The target was pseudouridine synthase from an Oceanospirillaceae bacterium.

Target sequence: MATAQAAQLLRELGVLQREIQNVGLWSDLSPSEEAMMSSQPFCCDSMSFTSWLQWIFVPRMLYMIESESALPGKSAMHPMAVEALAEMQEQAKGVLDSVKRLDVLISA

Starting nanobody, numbered sequentially rather than by an antibody scheme: QVQLVESGGGLVQPGGSLRLSCVDSRSFLNFYTRNWYRQAPGKERELVAALSSSGKTNYADSVKGRFTISRDNAKNTVYLQMRDLKPEDTAVYYCNLSLYGYPGYNPWGQGTQVTVSS

Here is the predicted structure of the unmutated complex.
Amino acid sequence: MATAQAAQLLRELGVLQREIQNVGLWSDLSPSEEAMMSSQPFCCDSMSFTSWLQWIFVPRMLYMIESESALPGKSAMHPMAVEALAEMQEQAKGVLDSVKRLDVLISA
Amino acid sequence: QVQLVESGGGLVQPGGSLRLSCVDSRSFLNFYTRNWYRQAPGKERELVAALSSSGKTNYADSVKGRFTISRDNAKNTVYLQMRDLKPEDTAVYYCNLSLYGYPGYNPWGQGTQVTVSS
């Protein structure tokens, strides 16, 4: 992983956390062990999309950045985010924009 | 890599106060539970205080009401405010970060000595 890409990703992960906090969806309650074992994309059958971001995506990305691991070759989270947060309308704009930027940064 | 630097320890009389600081070298990293541990001579390291990424605090029974964990995100710093210090609080104090789902990746600082004696 390039140093500039890592720095941009860290900054954007901070934005994502803040945006999820702003809409009241950043939680101390982790998903159950059963929920964490989902084989579905984004664990969509067992947890909310923002819960997946907080408890799976963000820790995985931080681990990969800190361990200097290679990133996946592509990321396409934004369509799921749009669908998952549709009822929040403009309240979700910050989260949606951040997810879109993360897709671009990871896929670069 | 994450690097943690503790400071603020020293020699203090019983009933006194100290504020420990832990500086996280990473800007804007508020994803971790921030922990303070202590280790007295001949004893195992014990958890003293924790501050979750959502802001919840947890304290060991022996320090409740006397110690306060807090943070300053602008300075990437976690504090442990210690009041009404007692000789049994004498220990090396360490800060540490916990990343959810990756328990083998828990960076530690070098520690700061707190000595409470007359």

Nothing was assayed, so all structures and effects on binding are computed predictions.

## Step 1: position 53

The first mutation put proline in place of binder Ser53, a CDR2 residue hydrogen-bonded to target Trp26. Relative to the starting design, predicted binding deteriorated. The variant could not be placed reliably on the target, perhaps because proline lacks a hydrogen-bond donor and constrains the loop.

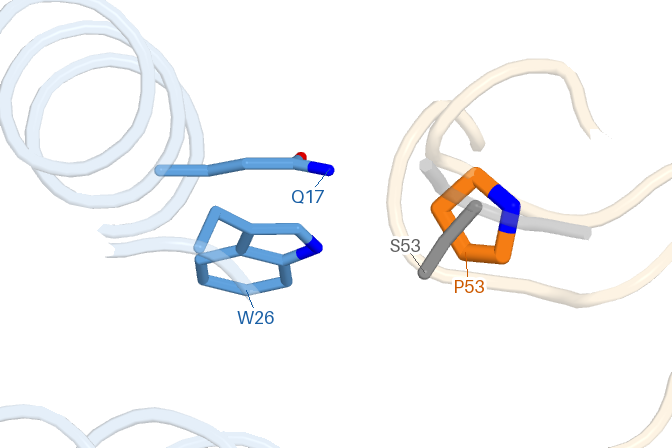
Proline in place of Ser53 near target Gln17 and Trp26, with the old side chain gray, the new one orange and target residues blue. Dashes in these pictures mark polar contacts in a single prediction; the text counts only contacts that most of the models share.

## Step 2: positions 31 and 56

The binder received valine in place of Phe31, which lay against target Leu13, Gly14, Gln17, Val58 and Leu62, and phenylalanine in place of Lys56, which touched target Asp28. The model suggested that the pair hindered recognition. No dependable complex emerged. Valine may have been too short for this largely nonpolar patch, but the two effects could not be separated.

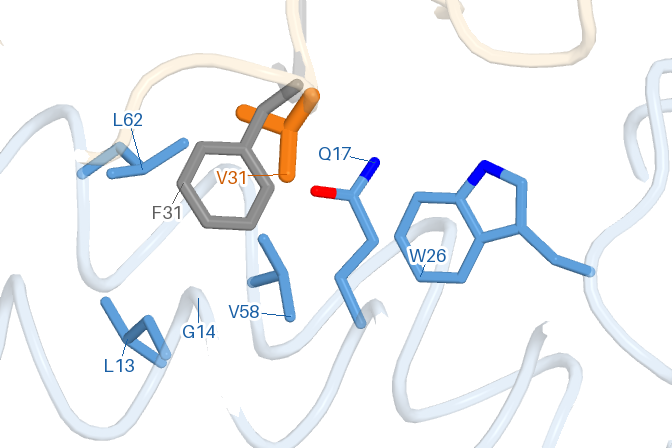
Valine in place of Phe31, overlaid on the earlier pose, among target Leu13, Gln17, Val58 and Leu62.

## Step 3: position 31

Leucine in place of Phe31 altered the same CDR1 contact with the target's helices. It appeared to leave predicted affinity much higher, and the variant became the running best. Leucine retained target Leu13, Gln17 and Leu62. Binder Tyr32 and Ser54 gained contacts with target Leu62 and Asp28, respectively, while binder Ser52 lost its hydrogen bond to Asp28. A compact hydrophobic side chain probably let neighboring residues settle more favorably.

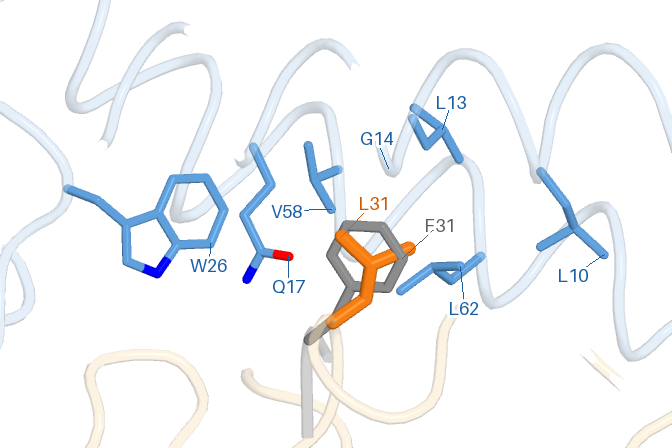
Leucine in place of Phe31, among target Leu13, Gly14, Gln17, Val58 and Leu62.

## Step 4: positions 30 and 52

This step combined glutamine in place of binder Asn30, which hydrogen-bonded to target Gln17, with asparagine in place of Ser52, now without a stable contact. Once both were introduced, the nanobody became a far weaker binder in the model. Its placement was uncertain, and either larger side chain could have disturbed a close polar fit.

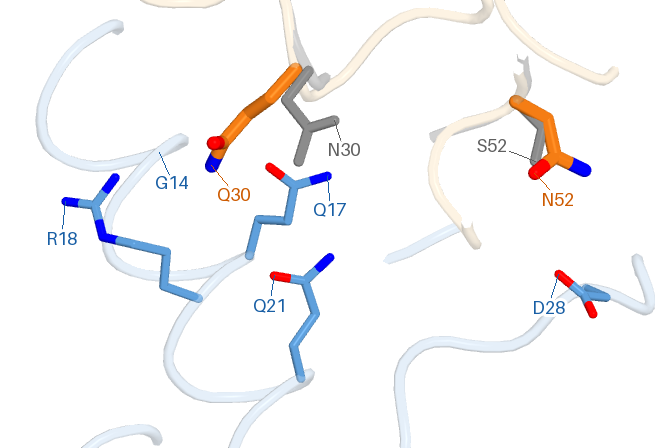
Glutamine and asparagine in place of Asn30 and Ser52, overlaid on the earlier pose, near target Gln17 and Asp28.

## Step 5: position 28

In CDR1, valine was tried in place of Phe28, which rested on target Leu10 and Arg11. The variant's predicted affinity was higher than that of the running best, and the mutation was kept. Valine only grazed target Leu10 and Gly14, so added contact did not explain the gain; the ring may have been too bulky here.

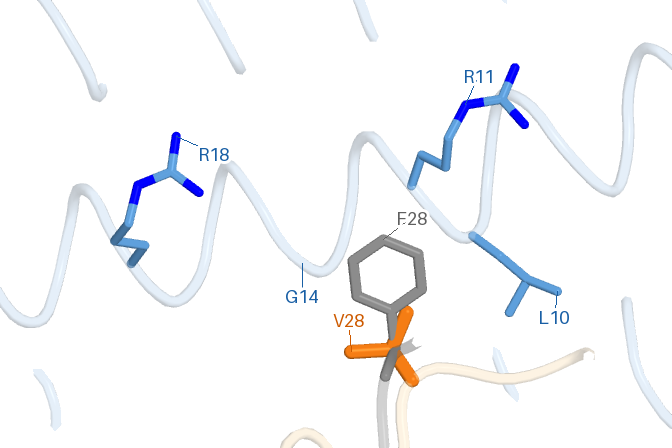
Valine in place of Phe28, beside target Leu10, Arg11 and Gly14.

## Step 6: position 102

The next mutation was glutamate in place of Tyr102, a CDR3 residue covering target Pro59, Arg60 and Tyr63. The computed verdict was strongly destabilizing for binding. No reliable arrangement was found. Although Arg60 offered an opposite charge, this surface presumably needed the broad aromatic ring more.

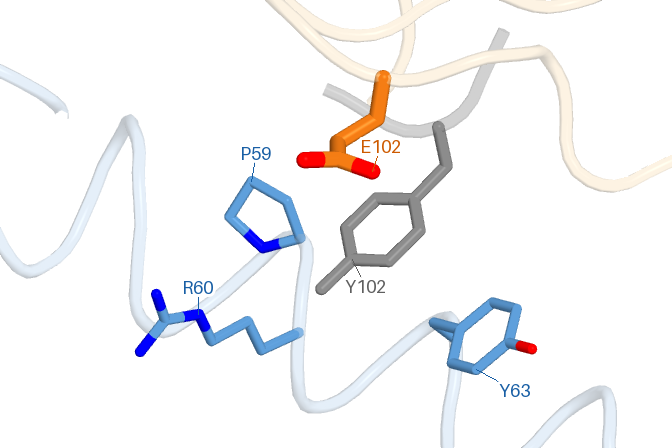
Glutamate in place of Tyr102, near target Pro59, Arg60 and Tyr63.

## Step 7: positions 56 and 100

Arginine in place of binder Lys56, which touched target Asp28, accompanied proline in place of Tyr100, which contacted target Ser30, Met36 and Trp55 from CDR3. Against the running best, predicted binding deteriorated sharply. Arginine found no lasting partner, and proline touched only target Trp55 and Pro59. Lost aromatic surface was a plausible cause, though this pair alone could not establish it.

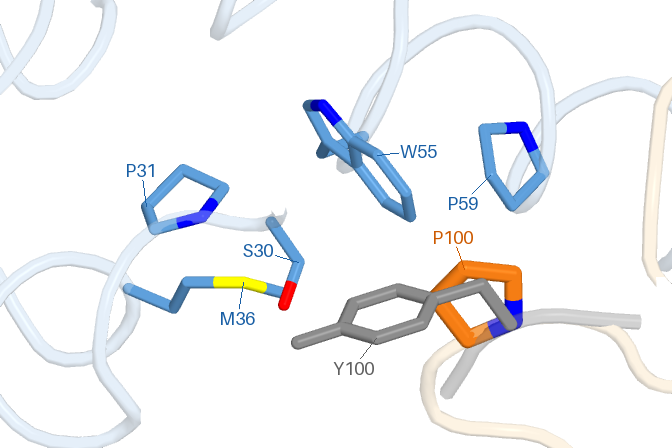
Proline in place of Tyr100, near target Ser30, Met36, Trp55 and Pro59.

## Step 8: position 52

Threonine in place of binder Ser52 added a methyl group at a position with no persistent target contact. The model suggested essentially no effect on recognition, and serine stayed. Threonine merely brushed target Asp28, consistent with a peripheral site that tolerated another small hydroxyl residue.

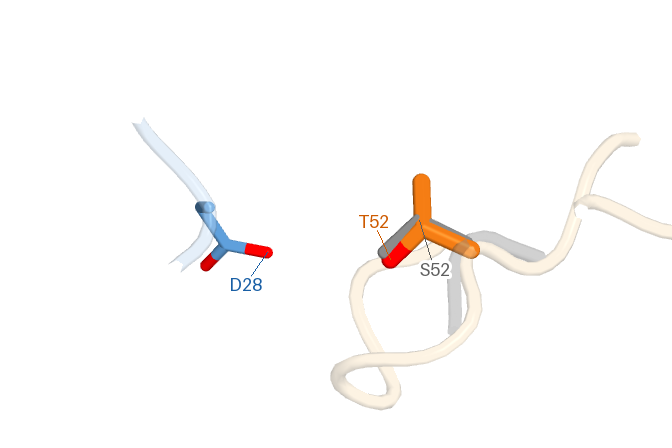
Threonine in place of Ser52, beside target Asp28.

## Step 9: position 100

Proline in place of binder Tyr100 was next tested alone, removing the ring that met target Ser30, Met36 and Trp55. It appeared to leave predicted affinity far lower. Proline again reached only Trp55 and Pro59, and binder Ser53 lost its packing against target Trp26. This mutation therefore sufficed for a loss like that of step 7, probably through shorter reach or an altered backbone.

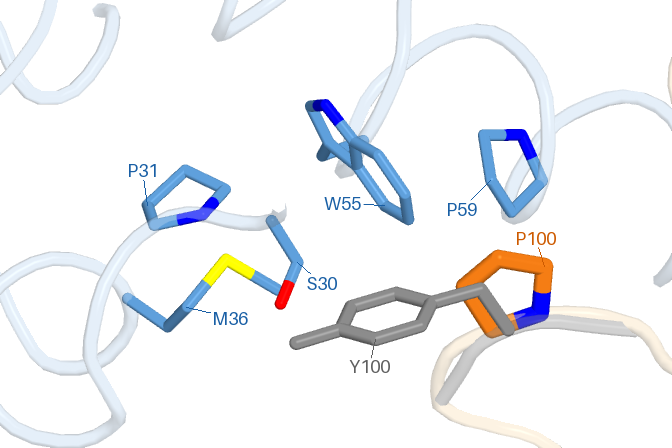
Proline in place of Tyr100, with target Ser30, Pro31, Met36, Trp55 and Pro59.

## Step 10: position 31

Methionine was introduced in place of binder Leu31, then in contact with target Leu13, Gly14, Gln17 and Leu62. With it, the nanobody became a weaker binder in the prediction. Methionine touched the same residues, so the contacts offered no explanation; leucine's branched, less flexible shape may simply have fitted better.

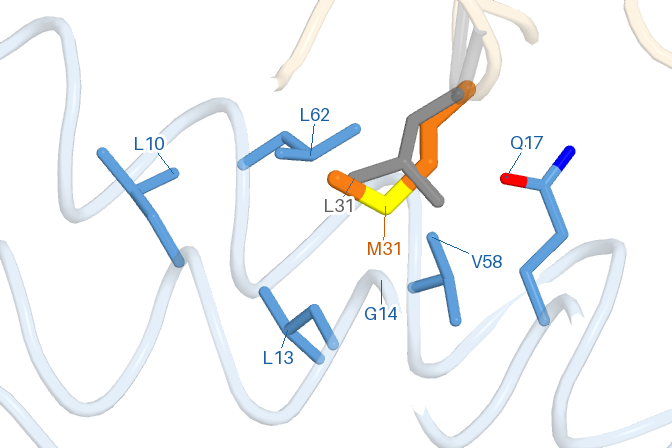
Methionine in place of Leu31, among target Leu13, Gly14, Gln17 and Leu62.

## Step 11: positions 52 and 100

Threonine in place of the binder's unengaged Ser52 was paired with proline in place of Tyr100, the partner of target Ser30, Met36 and Trp55. The variant's computed affinity was far below that of the running best. Threonine hydrogen-bonded to target Asp28 and binder Val28 reached target Leu62, but proline still met only Trp55 and Pro59. The additions evidently could not compensate for the tyrosine.

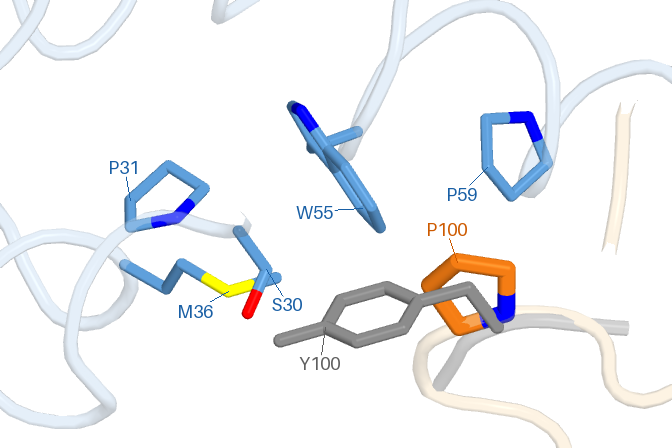
Proline in place of Tyr100, shown with target Ser30, Met36, Trp55 and Pro59.

## Step 12: position 54

In CDR2, leucine was placed instead of Ser54, which lay against target Asp28. The mutation was predicted to destabilize binding severely. Leucine contacted both target Trp26 and Asp28, but binder Ser53 no longer rested against Trp26. A bulky nonpolar group beside the acidic residue may have displaced its neighbor.

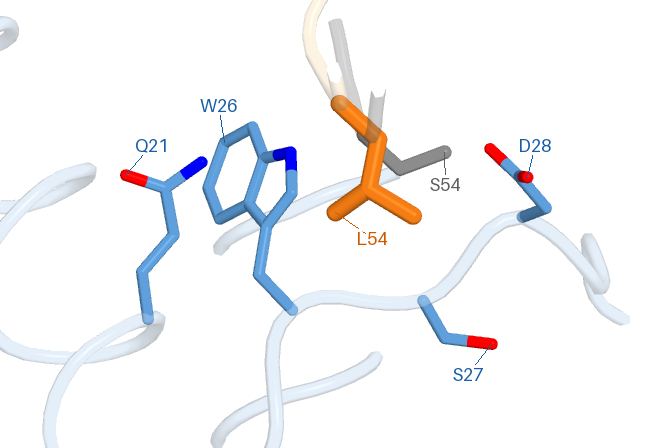
Leucine in place of Ser54, beside target Trp26, Ser27 and Asp28.

## Step 13: position 100

Valine in place of binder Tyr100 offered another side chain to target Ser30, Met36 and Trp55. Relative to the running best, modelled binding deteriorated greatly. Valine kept only Trp55, while binder Leu99 lost target Pro59 and binder Tyr105 lost target Tyr63. The earlier losses were thus unlikely to reflect proline's backbone alone; tyrosine seemed to support the wider CDR3 fit.

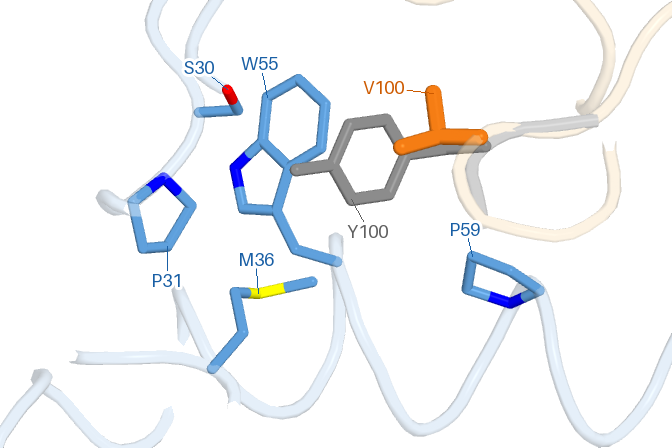
Valine in place of Tyr100, near target Ser30, Met36 and Trp55.

## Step 14: positions 54 and 99

The binder received alanine in place of Ser54, next to target Asp28, and glutamate in place of Leu99, which sat against target Pro59, Leu62 and Tyr63. The model suggested that together they greatly hindered recognition. The complex could not be modelled with confidence. Burying a charge on that hydrophobic surface was the likelier cause, although neither mutation was tested alone.

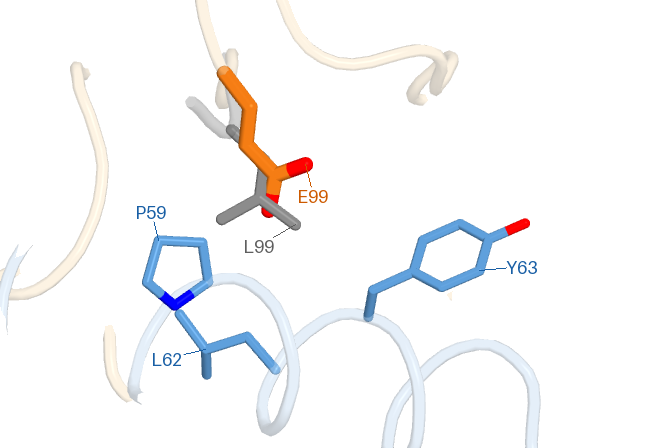
Glutamate in place of Leu99, overlaid on the earlier pose, near target Pro59, Leu62 and Tyr63.

## Step 15: positions 28 and 31

Glycine in place of binder Val28, which skimmed target Leu10 and Gly14, came with glutamine in place of Leu31, seated against target Leu13, Gly14, Gln17 and Leu62. The pair appeared to leave predicted affinity much lower. No trustworthy binding geometry resulted. Glycine might have loosened CDR1, and glutamine's polar amide might have suited the surrounding leucines poorly.

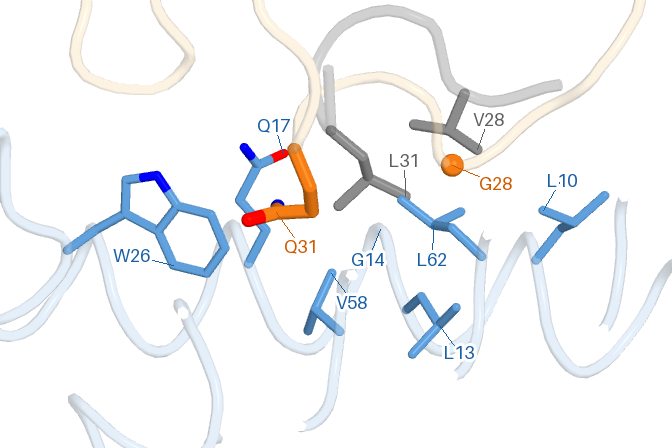
Glycine and glutamine in place of Val28 and Leu31, overlaid on the earlier pose, near target Leu10, Leu13, Gln17 and Leu62.

## Step 16: positions 27 and 54

This step joined glutamate in place of binder Ser27, in slight contact with target Leu10 and Glu66, to lysine in place of Ser54, beside target Asp28. Once these were introduced, the nanobody was predicted to bind far more weakly. Its position was unresolved. Repulsion from Glu66 and crowding at position 54 were both plausible.

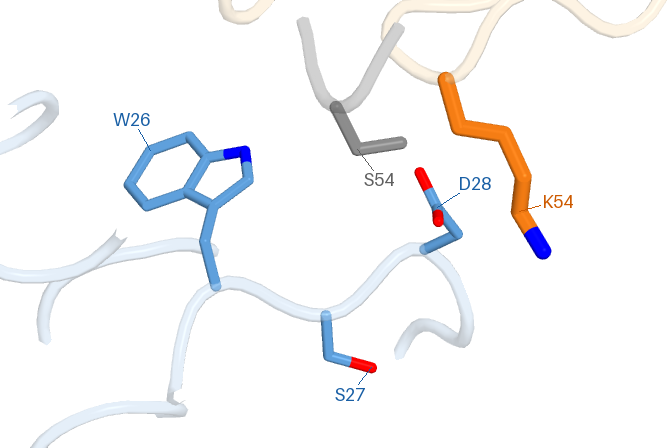
Lysine in place of Ser54, overlaid on the earlier pose, near target Trp26, Ser27 and Asp28.

## Step 17: positions 30 and 34

CDR1 received serine in place of Asn30, hydrogen-bonded to target Gln17, and methionine in place of Arg34, which had no stable target contact. The variant's predicted affinity exceeded that of the running best, and both mutations were carried forward. Serine preserved the bonds to Gln17, including the backbone one, and methionine remained unengaged. The contacts therefore neither explained the gain nor assigned it to one mutation.

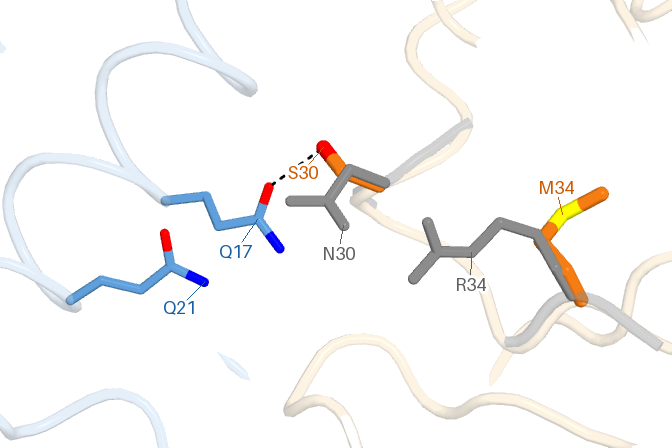
Serine and methionine in place of Asn30 and Arg34, with target Gln17 and Gln21.

## Step 18: positions 32 and 100

The binder took isoleucine in place of both Tyr32, which rested on target Leu62, and Tyr100, now touching target Ser30 and Trp55. The computed effect on binding was strongly destabilizing. Ile32 scarcely reached Leu62, and Ile100 met target Met36, Trp55 and Pro59 but not Ser30. Binder Arg26 gained a salt bridge to target Glu66 as binder Ser27 lost its hydrogen bond there. Losing either ring could have been responsible.

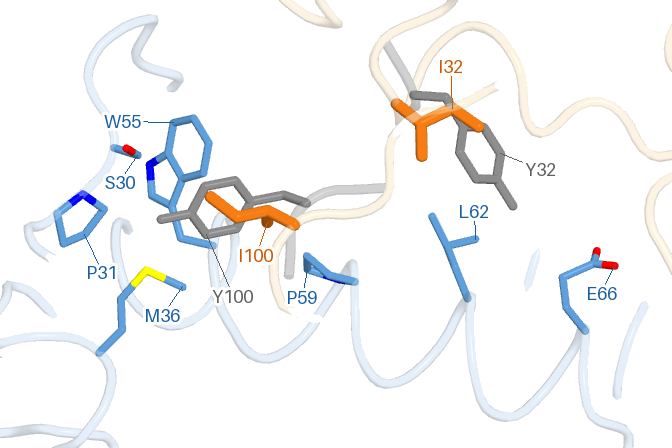
Isoleucine in place of Tyr32 and Tyr100, near target Ser30, Met36, Trp55, Pro59 and Leu62.

## Step 19: position 56

Arginine was tested alone in place of binder Lys56, by then only loosely touching target Asp28. Relative to the running best, predicted binding persisted essentially unchanged, and lysine was retained. Arginine formed a salt bridge with Asp28, whose benefit may have been offset by the cost of shedding water.

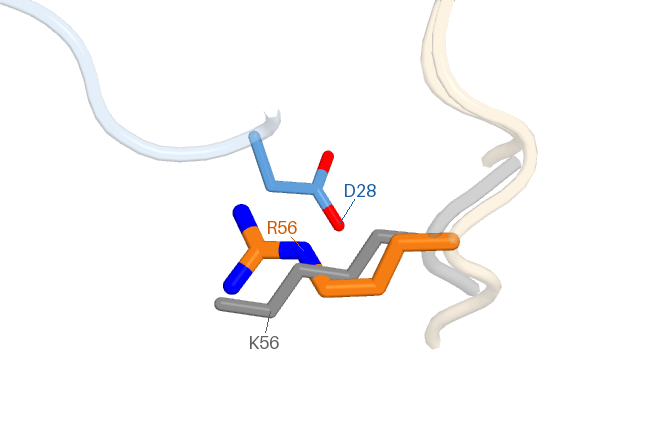
Arginine in place of Lys56, beside target Asp28.

## The resulting design

The best design came from step 17 and carried Val28, Ser30, Leu31 and Met34. It had a confidently modelled interface and was predicted to bind far better than the starting nanobody.

Final sequence: QVQLVESGGGLVQPGGSLRLSCVDSRSVLSLYTMNWYRQAPGKERELVAALSSSGKTNYADSVKGRFTISRDNAKNTVYLQMRDLKPEDTAVYYCNLSLYGYPGYNPWGQGTQVTVSS

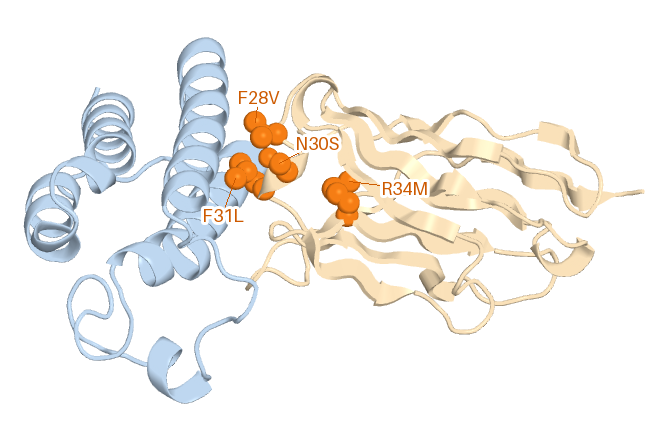
The whole final complex, with the target pale blue, the binder pale orange and side chains differing from the start as orange spheres.

In CDR1, the predictions favored leucine at position 31, against target Leu13, Gln17 and Leu62, over phenylalanine or methionine, and valine over phenylalanine at 28, beside target Leu10. Binder Ser30, favored only together with Met34, maintained hydrogen bonds to Gln17, while Tyr32 rested on Leu62.

In CDR3, they favored tyrosine at 100, against target Ser30 and Trp55, and at 102, across target Pro59, Arg60 and Tyr63. Binder Leu99 added hydrophobic contact with Pro59, Leu62 and Tyr63, and Tyr105 joined Val2 and Ser27 around target Glu66. In CDR2, the predictions favored small serines at 53 and 54, facing target Trp26 and Asp28, and tolerated conservative changes at 52 and 56.

The predictions argued against proline at 53, bulk at 54, smaller aliphatic residues at 100, and glutamate at 102 or, less certainly, at 99. Overall, they favored well-fitted hydrophobic and aromatic side chains on the target's helices, with small polar residues beside its loop.